A phenylalanine sits on one strand of the target, offering a flat, greasy ring in a site that also spans loops and charged helix residues. The target is a RelE/ParE family toxin from a type II toxin-antitoxin system of the Xanthomonadaceae, and the binder is a nanobody. Every structure and binding effect described here is a computed prediction, and none is a measurement.

The target sequence is: MAVEWSKQAADERERLFRELDAKNPQAADRQDDAIGTLAGSLDGVASYQRLPDGTHFVPVKGYPVVLLYDRDPATGNATVLDLAPTRSDWKSTA

The starting nanobody is: QVQLVESGGGLVQAGGSLRLSCAASGSISNIILMGWYRQAPGKERELVAAIQRSGITYYADSVKGRFTISRDNAKNTVYLQMNSLKPEDTAVYYCNFHVLDTSGGPFALYAYWGKGTPVTVSS

Computed backbone of the complex, before any changes:
């Protein structure tokens, strides 16, 4: 089993890193390490949750990012499709 | 309070076209999936089309090649272009937005729904 990255997901990963790095380089490193670690674990981890369109999703624990992926049932390979923000209080500072 | 507002429904003859729109009336961010469902009389509500924030799309088999979903992330608006309409497409169409929330607690998928816009396709 392997984990691949779509161009969209790779570009979004770079964008997230650059955006956070401009504000807090150490936080940017930690978040990117967490993203890479979660993605690497997908080759051995069964998906538990899906969006209505069938796409798998898993939160990056401790960070306001969710990883979206597909899994090829014939090979077991995972493809990271996108990294999306998950904040619930985006207008008010709670 | 966030409300989704559909527009563009109505009466159209078979073979015709309609374009549905749906926008949030309040502030909403981090929408990971926007979709259109429909419910015909006597039938269960079904997912017709969905689009991820990245642009990845889903279509039900019954509408592939005739319907096109798109989204404008800056305006938090989703569209459904419906071409080559058939009487079988007659239904109330609902828009739906999904947001993921992981702040401070258990992971949760939240859904916002529109009130629906009726579409009637006459033969």
């Amino acid at each position: 089993m392997a984990v691949e990255w779509s161009k969209q997901a790779a570009d979004e990963r770079e964008r997230l890193f650059r955006e956070l790095d401009a504000k807090n380089p150490q936080a940017a490193d930690r978040q990117d390490d967490a993203i890479g670690t979660l993605a690497g674990s997908l080759d051995g981890v069964a998906s538990y949750q899906r969006l209505p369109d069938g796409t798998h999703f898993v939160p990056v624990k401790g960070y306001p990012v969710v990883l979206l992926y597909d899994r090829d049932p014939a090979t077991g390979n995972a493809t990271v499709l996108d990294l999306a923000p998950t904040r619930s209080d985006w207008k008010s500072t709670a | 309070q966030v409300q989704l507002v559909e527009s563009g429904g109505g009466l159209v003859q078979a073979g015709g076209s309609l374009r549905l729109s749906c926008a949030a009336s309040g502030s909403i961010s981090n929408i990971i999936l926007m979709g259109w469902y429909r419910q015909a009389p006597g039938k269960e509500r079904e997912l017709v089309a969905a689009i991820q924030r990245s642009g990845i799309t889903y279509y039900a088999d019954s509408v592939k090649g005739r319907f096109t979903i798109s989204r404008d992330n800056a305006k938090n608006t989703v569209y459904l272009q419906m071409n080559s309409l058939k009487p079988e497409d007659t239904a109330v169409y609902y828009c739906n937005f999904h947001v993921l929330d992981t702040s401070g607690g258990p992971f949760a998928l939240y859904a916002y729904w529109g009130k629906g816009t009726p579409v009637t396709v006459s033969s």

Numbering runs sequentially along each chain, without an antibody scheme. Substitutions are always in the binder, whose recognition loops are CDR1, CDR2 and CDR3. Each mutant is built on and compared with the incumbent, the best design so far.

## Y58R

Does the Y58R mutant bind the target less well than the incumbent? No, it is predicted to bind about as well. In CDR2, tyrosine rests against target D53. Arginine keeps that contact, hydrogen-bonds to the D53 backbone and forms a salt bridge with target D70. However, binder N30 and L47 lose their packing on target P85 and P52, which may cancel the gain. The starting design stays.

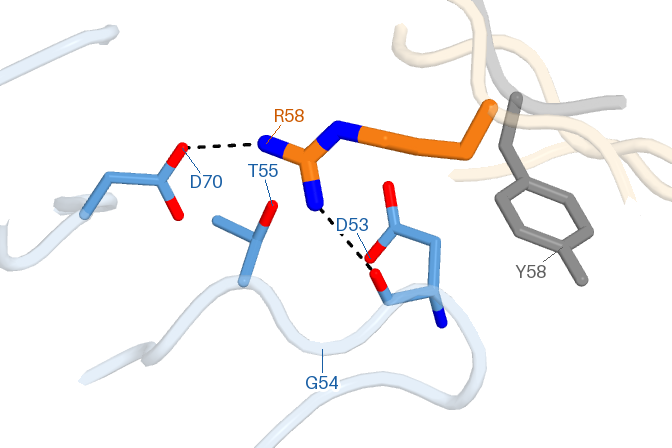
Y58R near target D53, T55 and D70, with the old side chain gray, the new one orange and target residues blue. Dashes in these pictures mark polar contacts in a single prediction; the text follows the consensus of the predictions, so the two can differ.

## H98N, T102Q and Y110I

Are H98N, T102Q and Y110I together an upgrade? Yes, a predicted upgrade, and all three CDR3 substitutions carry forward. Asparagine 98 lies against target P52, as histidine does. Glutamine 102 preserves threonine's hydrogen bond to target T86, while its packing moves from T86 to R87. Position 110 has no steady contact either way. The longer polar side chain at 102 may suit this loop, but no substitution can be credited alone.

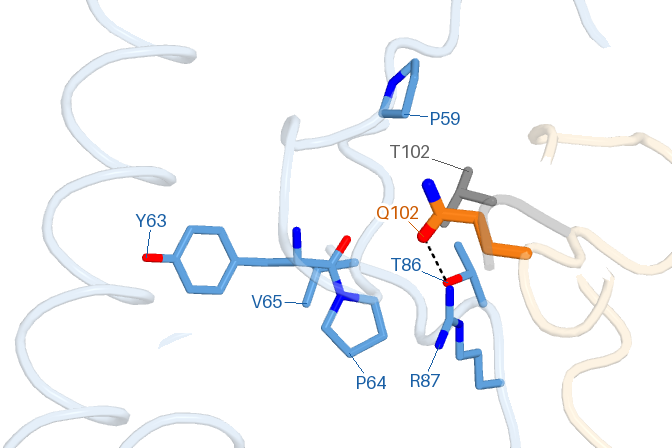
T102Q among target V65, T86 and R87.

## I31L

Does I31L bind less or more avidly than the incumbent? About equally avidly, in the model. Neither isoleucine nor leucine at this CDR1 position stays in touch with the target, so rearranging the branches of the side chain presumably matters little. I31 is kept.

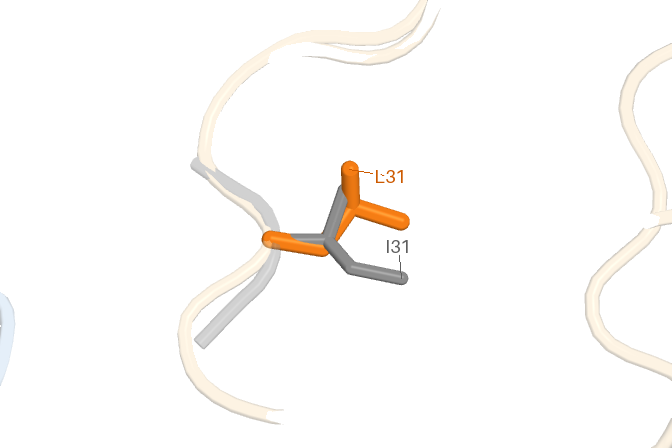
I31L, with no target residue close enough to draw.

## L100Q

How does L100Q affect the binder? It is predicted to underperform the incumbent by a wide margin. The CDR3 leucine nestles against target F57, V66 and T86, whereas the glutamine mutant has no reliable docked structure. A polar amide is probably a poor partner for the oily surface of F57 and V66.

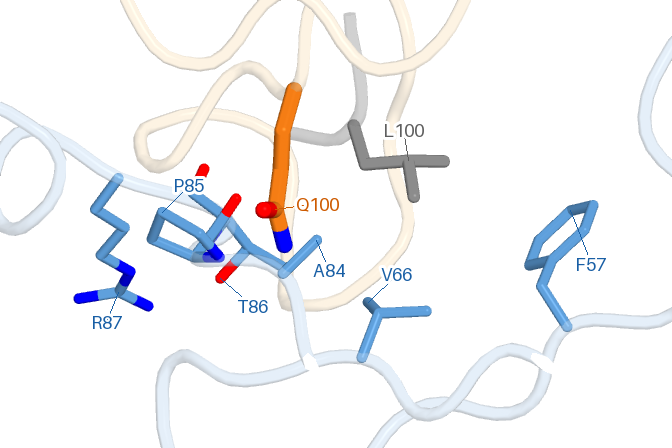
L100Q laid onto the earlier pose, near target F57, V66 and T86.

## R53Y

Does R53Y bind less well than the incumbent? Yes, much less well by prediction. This CDR2 arginine forms salt bridges with target E12 and D82, hydrogen-bonds to the L83 backbone and packs on A84, despite the like charge of target R15 nearby. Tyrosine only leans on A84 and P85, and the binder shifts.

Binder S54 gains hydrogen bonds to target Q8 and D82, but binder Q102 loses its bond to target T86. The likeliest cause of the decline is that a neutral ring cannot pair with the acidic residues as arginine does.

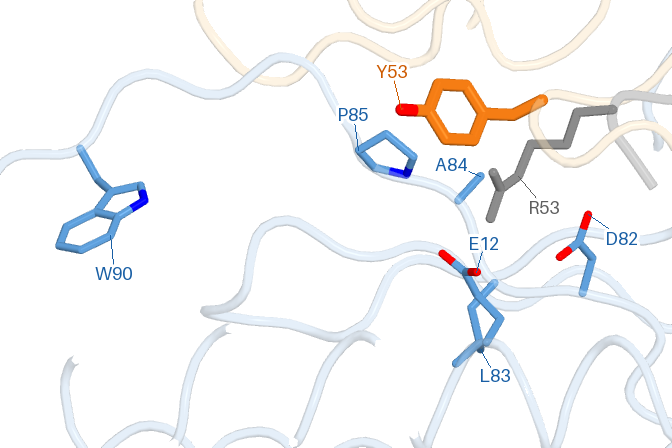
R53Y among target E12, D82, A84 and P85.

## L100N

Is L100N an upgrade over the incumbent? No, it is a large predicted downgrade. Asparagine still touches target V66 and T86 but loses leucine's contact with F57. The binder moves, and its N30 and Q102 give up hydrogen bonds to the target's R87 backbone and T86. As with glutamine, an amide appears unable to replace hydrocarbon here.

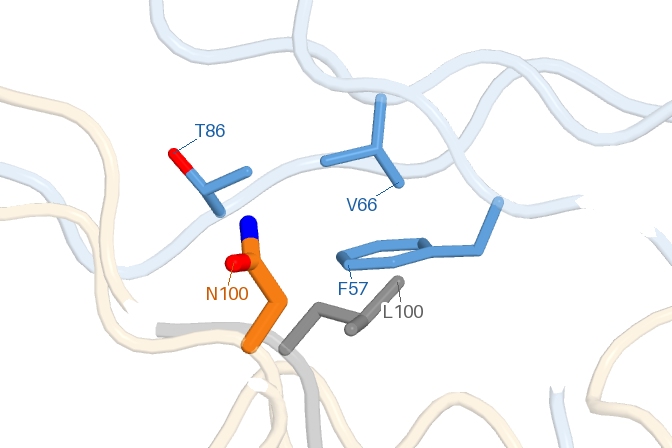
L100N beside target F57, V66 and T86.

## Q52L

Does Q52L bind less or more avidly? Far less avidly, according to the prediction. The incumbent's CDR2 glutamine hydrogen-bonds to target D53 and T55, and the leucine mutant cannot be placed with confidence. Leucine has similar bulk but can neither donate nor accept a side-chain hydrogen bond, so it would leave those polar partners unmatched.

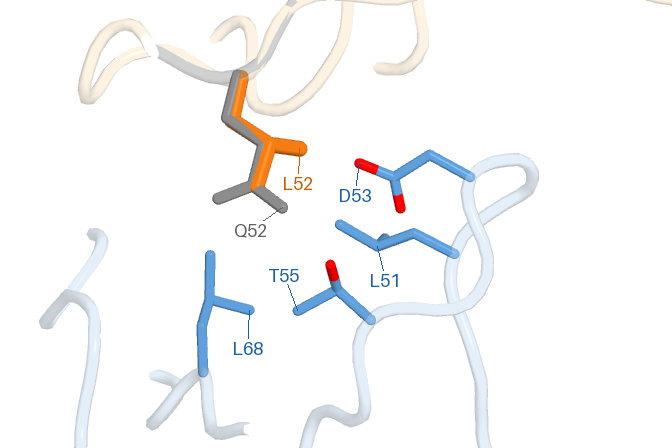
Q52L laid onto the earlier pose, near target L51, D53 and T55.

## Q52N

How does Q52N compare with the incumbent? It is expected to fall far short, again without a dependable pose. Asparagine retains the amide that glutamine offers to target D53 and T55, but is one carbon shorter. Taken with the leucine result, this suggests that the position needs both the polar group and the reach to deliver it.

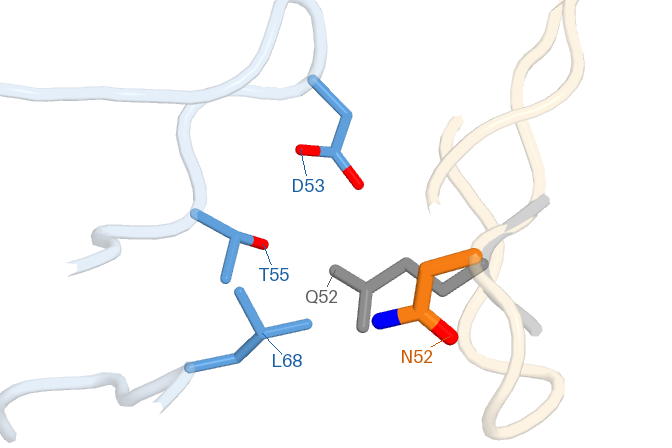
Q52N laid onto the earlier pose, near target D53, T55 and L68.

## R53V

Does R53V bind less well than the incumbent? Yes, it is predicted to bind far less well, and no convincing complex emerges. Short, uncharged valine cannot reproduce arginine's links to target E12, D82 and the L83 backbone. Since bulky tyrosine also fares badly, the need seems to be for arginine's chemistry, beyond simply filling space.

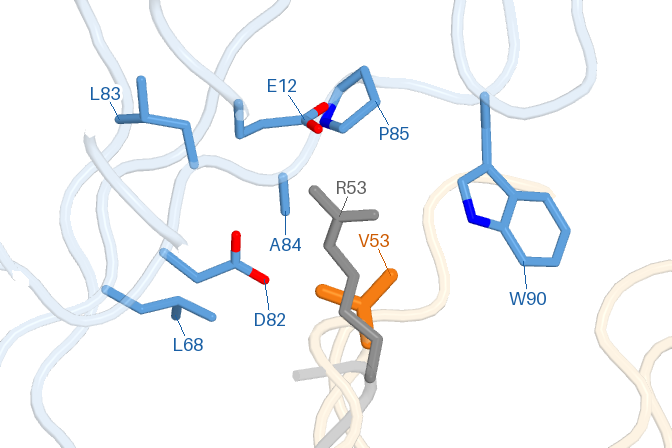
R53V with target E12, D82, L83 and A84.

## R53K, Y58Q and S103D

Is the combination of R53K, Y58Q and S103D an upgrade? No, it is a steep computed downgrade with no trustworthy pose. Lysine keeps the charge facing target E12 and D82 but lacks arginine's broad hydrogen-bonding tip. Glutamine removes the ring lying on target D53, and aspartate adds charge at a CDR3 position with no steady contact. Any of these could contribute, so lysine alone remains untested.

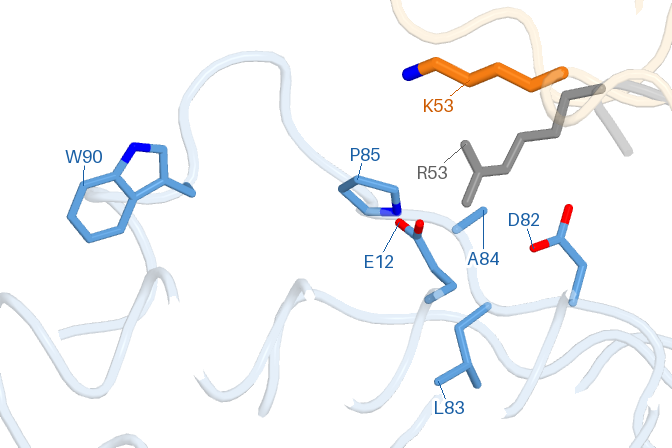
R53K with target E12, D82 and L83.

## L33N

Does L33N bind less or more avidly than the incumbent? Much less avidly, by prediction. This CDR1 leucine lies against target P52 and D53, and with asparagine the binder's placement becomes uncertain. Although D53 is charged, the contact here probably depends on nonpolar surface meeting the proline ring and the loop around it.

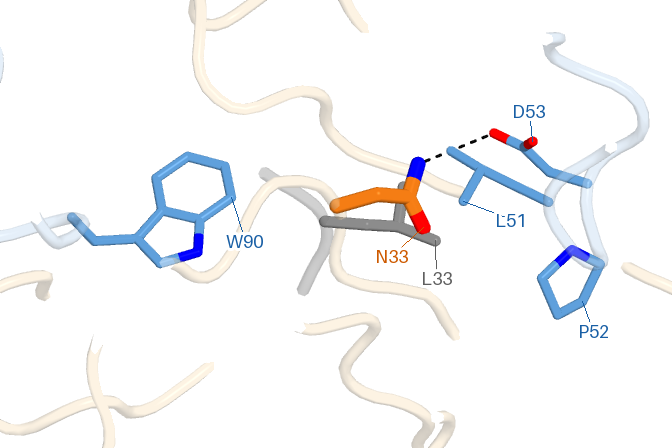
L33N near target L51, P52 and D53.

## L33I

What does L33I do for the binder? It is predicted to outperform the incumbent, and it carries forward. Isoleucine keeps leucine's contacts with target P52 and D53 and adds L51. It is the same size and also hydrophobic, but branches closer to the backbone, which seems to fit this loop more snugly.

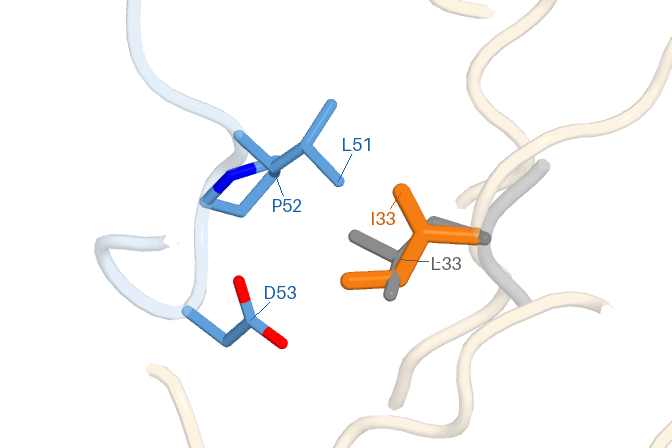
L33I against target L51, P52 and D53.

## N30L

Does N30L bind less well than the incumbent? Yes, less well in the model. In CDR1, asparagine packs against target T86. Leucine settles against A84 and P85 instead, and binder Q102 also loses its packing on T86. The new hydrophobic contacts apparently do not repay the looser hold on that threonine, so N30 stays.

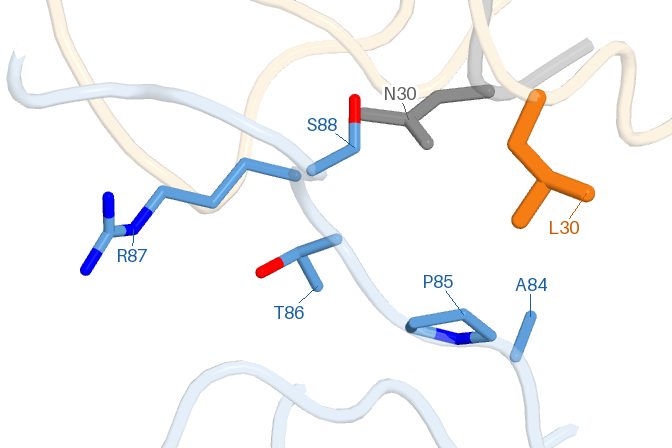
N30L beside target A84, P85 and T86.

## L109Y

Is L109Y an upgrade over the incumbent? Yes, it is a predicted upgrade and becomes the new incumbent. The CDR3 leucine touches target L51 and F57, while tyrosine touches only F57. Elsewhere, binder Q102 gains a backbone-to-backbone hydrogen bond with target T86. Pairing aromatic rings may help seat CDR3, although the contacts do not show how the distant bond arises.

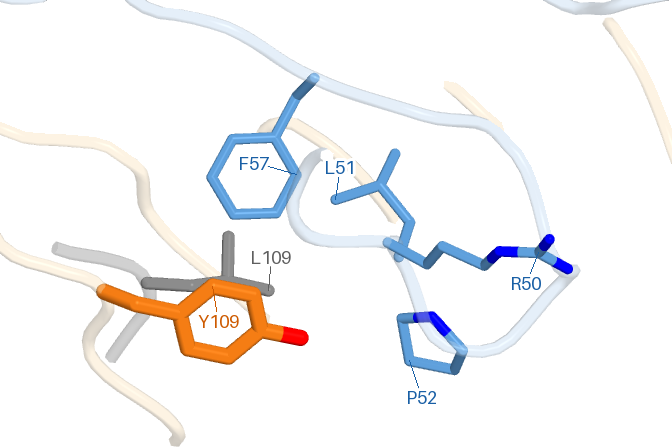
L109Y near target L51, P52 and F57.

## I28P, I32R and F107W

Does the mutant with I28P, I32R and F107W bind less or more avidly? Far less avidly, the prediction says, and its pose is unresolved. Proline constrains CDR1 at a position with no steady target contact. Arginine brings charge to where I32 meets target L51 and L68. Tryptophan enlarges the CDR3 ring that covers target F57, P59 and V66. Charge among leucines is a plausible culprit, but the effects cannot be separated.

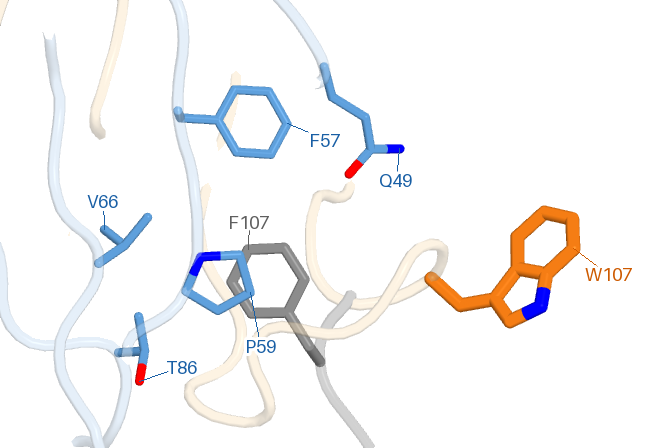
F107W laid onto the earlier pose, near target F57, P59 and V66.

## Q102F

How does Q102F affect the binder? It is expected to underperform the incumbent badly. Glutamine hydrogen-bonds to target T86, including backbone to backbone. Phenylalanine loses that bonding and packs on P59, V66 and T86, while binder F107 loses touch with V66. The new ring may compete with F107 for the same patch, and it lacks the polar group that both threonine and glutamine provide.

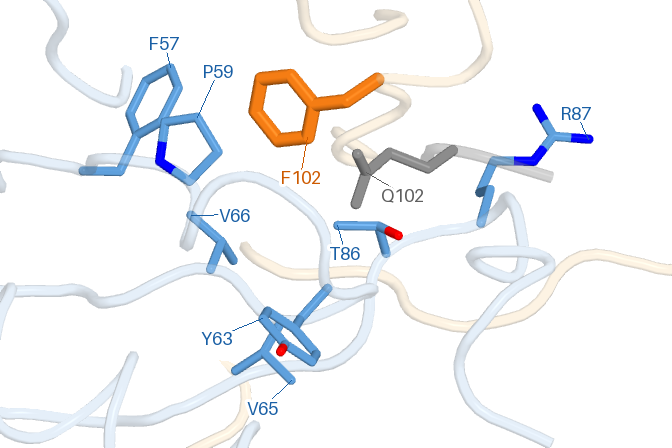
Q102F among target P59, V66 and T86.

## L100G

Does L100G bind less well than the incumbent? Yes, far less well as modelled, with no settled pose. Glycine removes the side chain covering target F57 and V66 and may also loosen CDR3. Alongside the amide mutants, this suggests that avoiding a polar side chain is not enough and that the patch needs hydrophobic bulk.

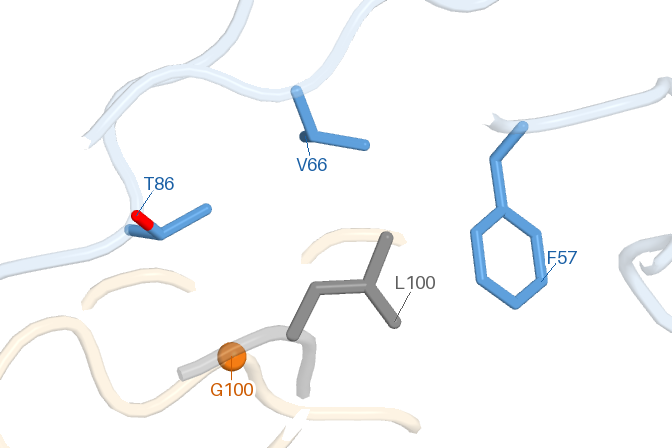
L100G laid onto the earlier pose, near target F57, V66 and T86.

## N98I

Is N98I an upgrade? No, it is a major predicted downgrade. Asparagine only grazes target P52, whereas isoleucine presses on L51 and P52, and the binder repositions. Its framework Y37 gains hydrogen bonds to the target backbone at P52 and D53, but its N30 lets go of target T86 and its I32 leaves L51. Extra packing here appears to come at the expense of the CDR1 fit.

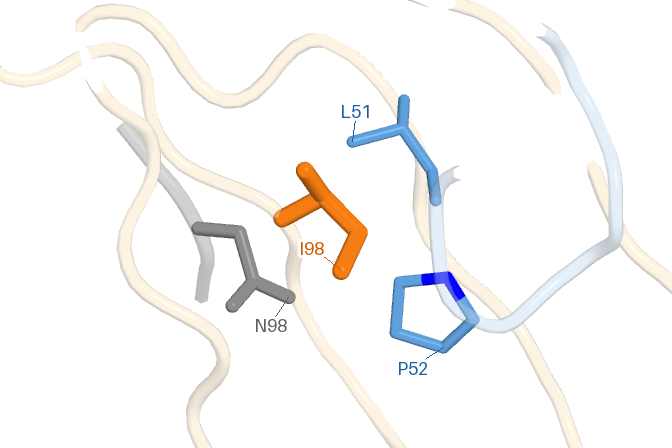
N98I beside target L51 and P52.

## I28V, S54Y and L100E

Do I28V, S54Y and L100E together make the binder less or more avid? Much less avid by prediction, with no credible docking. Valine trims a CDR1 residue that has no steady contact, and tyrosine replaces the small CDR2 serine beside target Q8. Glutamate puts a charge where leucine meets target F57 and V66. The other position 100 mutants make L100E suspect, though this combination does not isolate it.

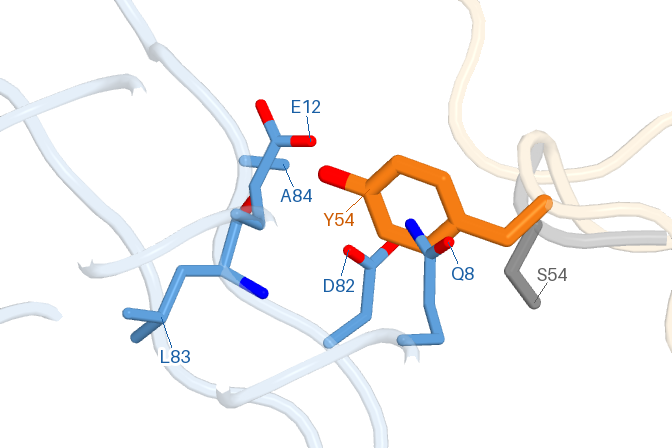
S54Y laid onto the earlier pose, near target Q8, E12 and D82.

## The resulting design

The best design overall carries L33I, H98N, T102Q, L109Y and Y110I. It is predicted to bind far better than the starting nanobody, and its interface is modelled with confidence.

Its sequence is: QVQLVESGGGLVQAGGSLRLSCAASGSISNIIIMGWYRQAPGKERELVAAIQRSGITYYADSVKGRFTISRDNAKNTVYLQMNSLKPEDTAVYYCNFNVLDQSGGPFAYIAYWGKGTPVTVSS

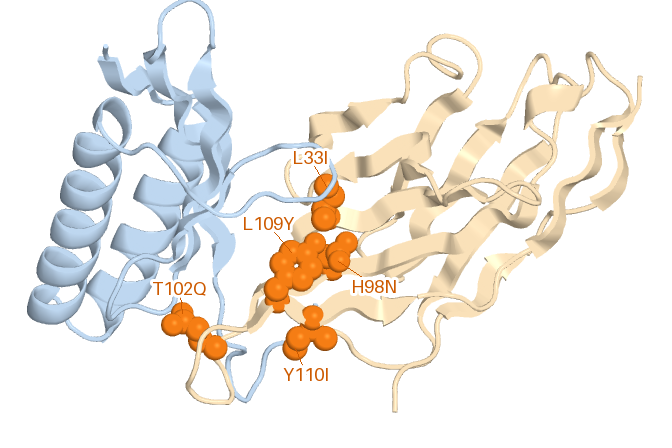
The final complex, with the target pale blue, the binder pale orange and side chains that differ from the start shown as orange spheres.

## What the target asks of a binder

The predictions favor hydrophobic cover for the target's F57, P59 and V66, supplied by binder L100 and F107, with an aromatic Y109 also against F57. Around target L51 and P52 they favor branched nonpolar side chains: isoleucine does best of those tried at binder position 33, and I32 bridges target L51 and L68.

The polar contacts appear equally particular. Binder R53 provides a long, positively charged side chain for target E12 and D82, and Q52 provides an amide that reaches target D53 and T55. At target T86, the models favor the polar binder residues N30 and Q102. Binder positions 31 and 58 each tolerate the one substitution tested there alone.

The predictions argue against polar residues at binder positions 33 and 100, removing the side chain at 100, shortening Q52 or making it nonpolar, and neutralizing R53. They also disfavor the hydrophobic replacements tried at 30, 98 and 102, each of which gains packing locally while the binder loses contacts elsewhere.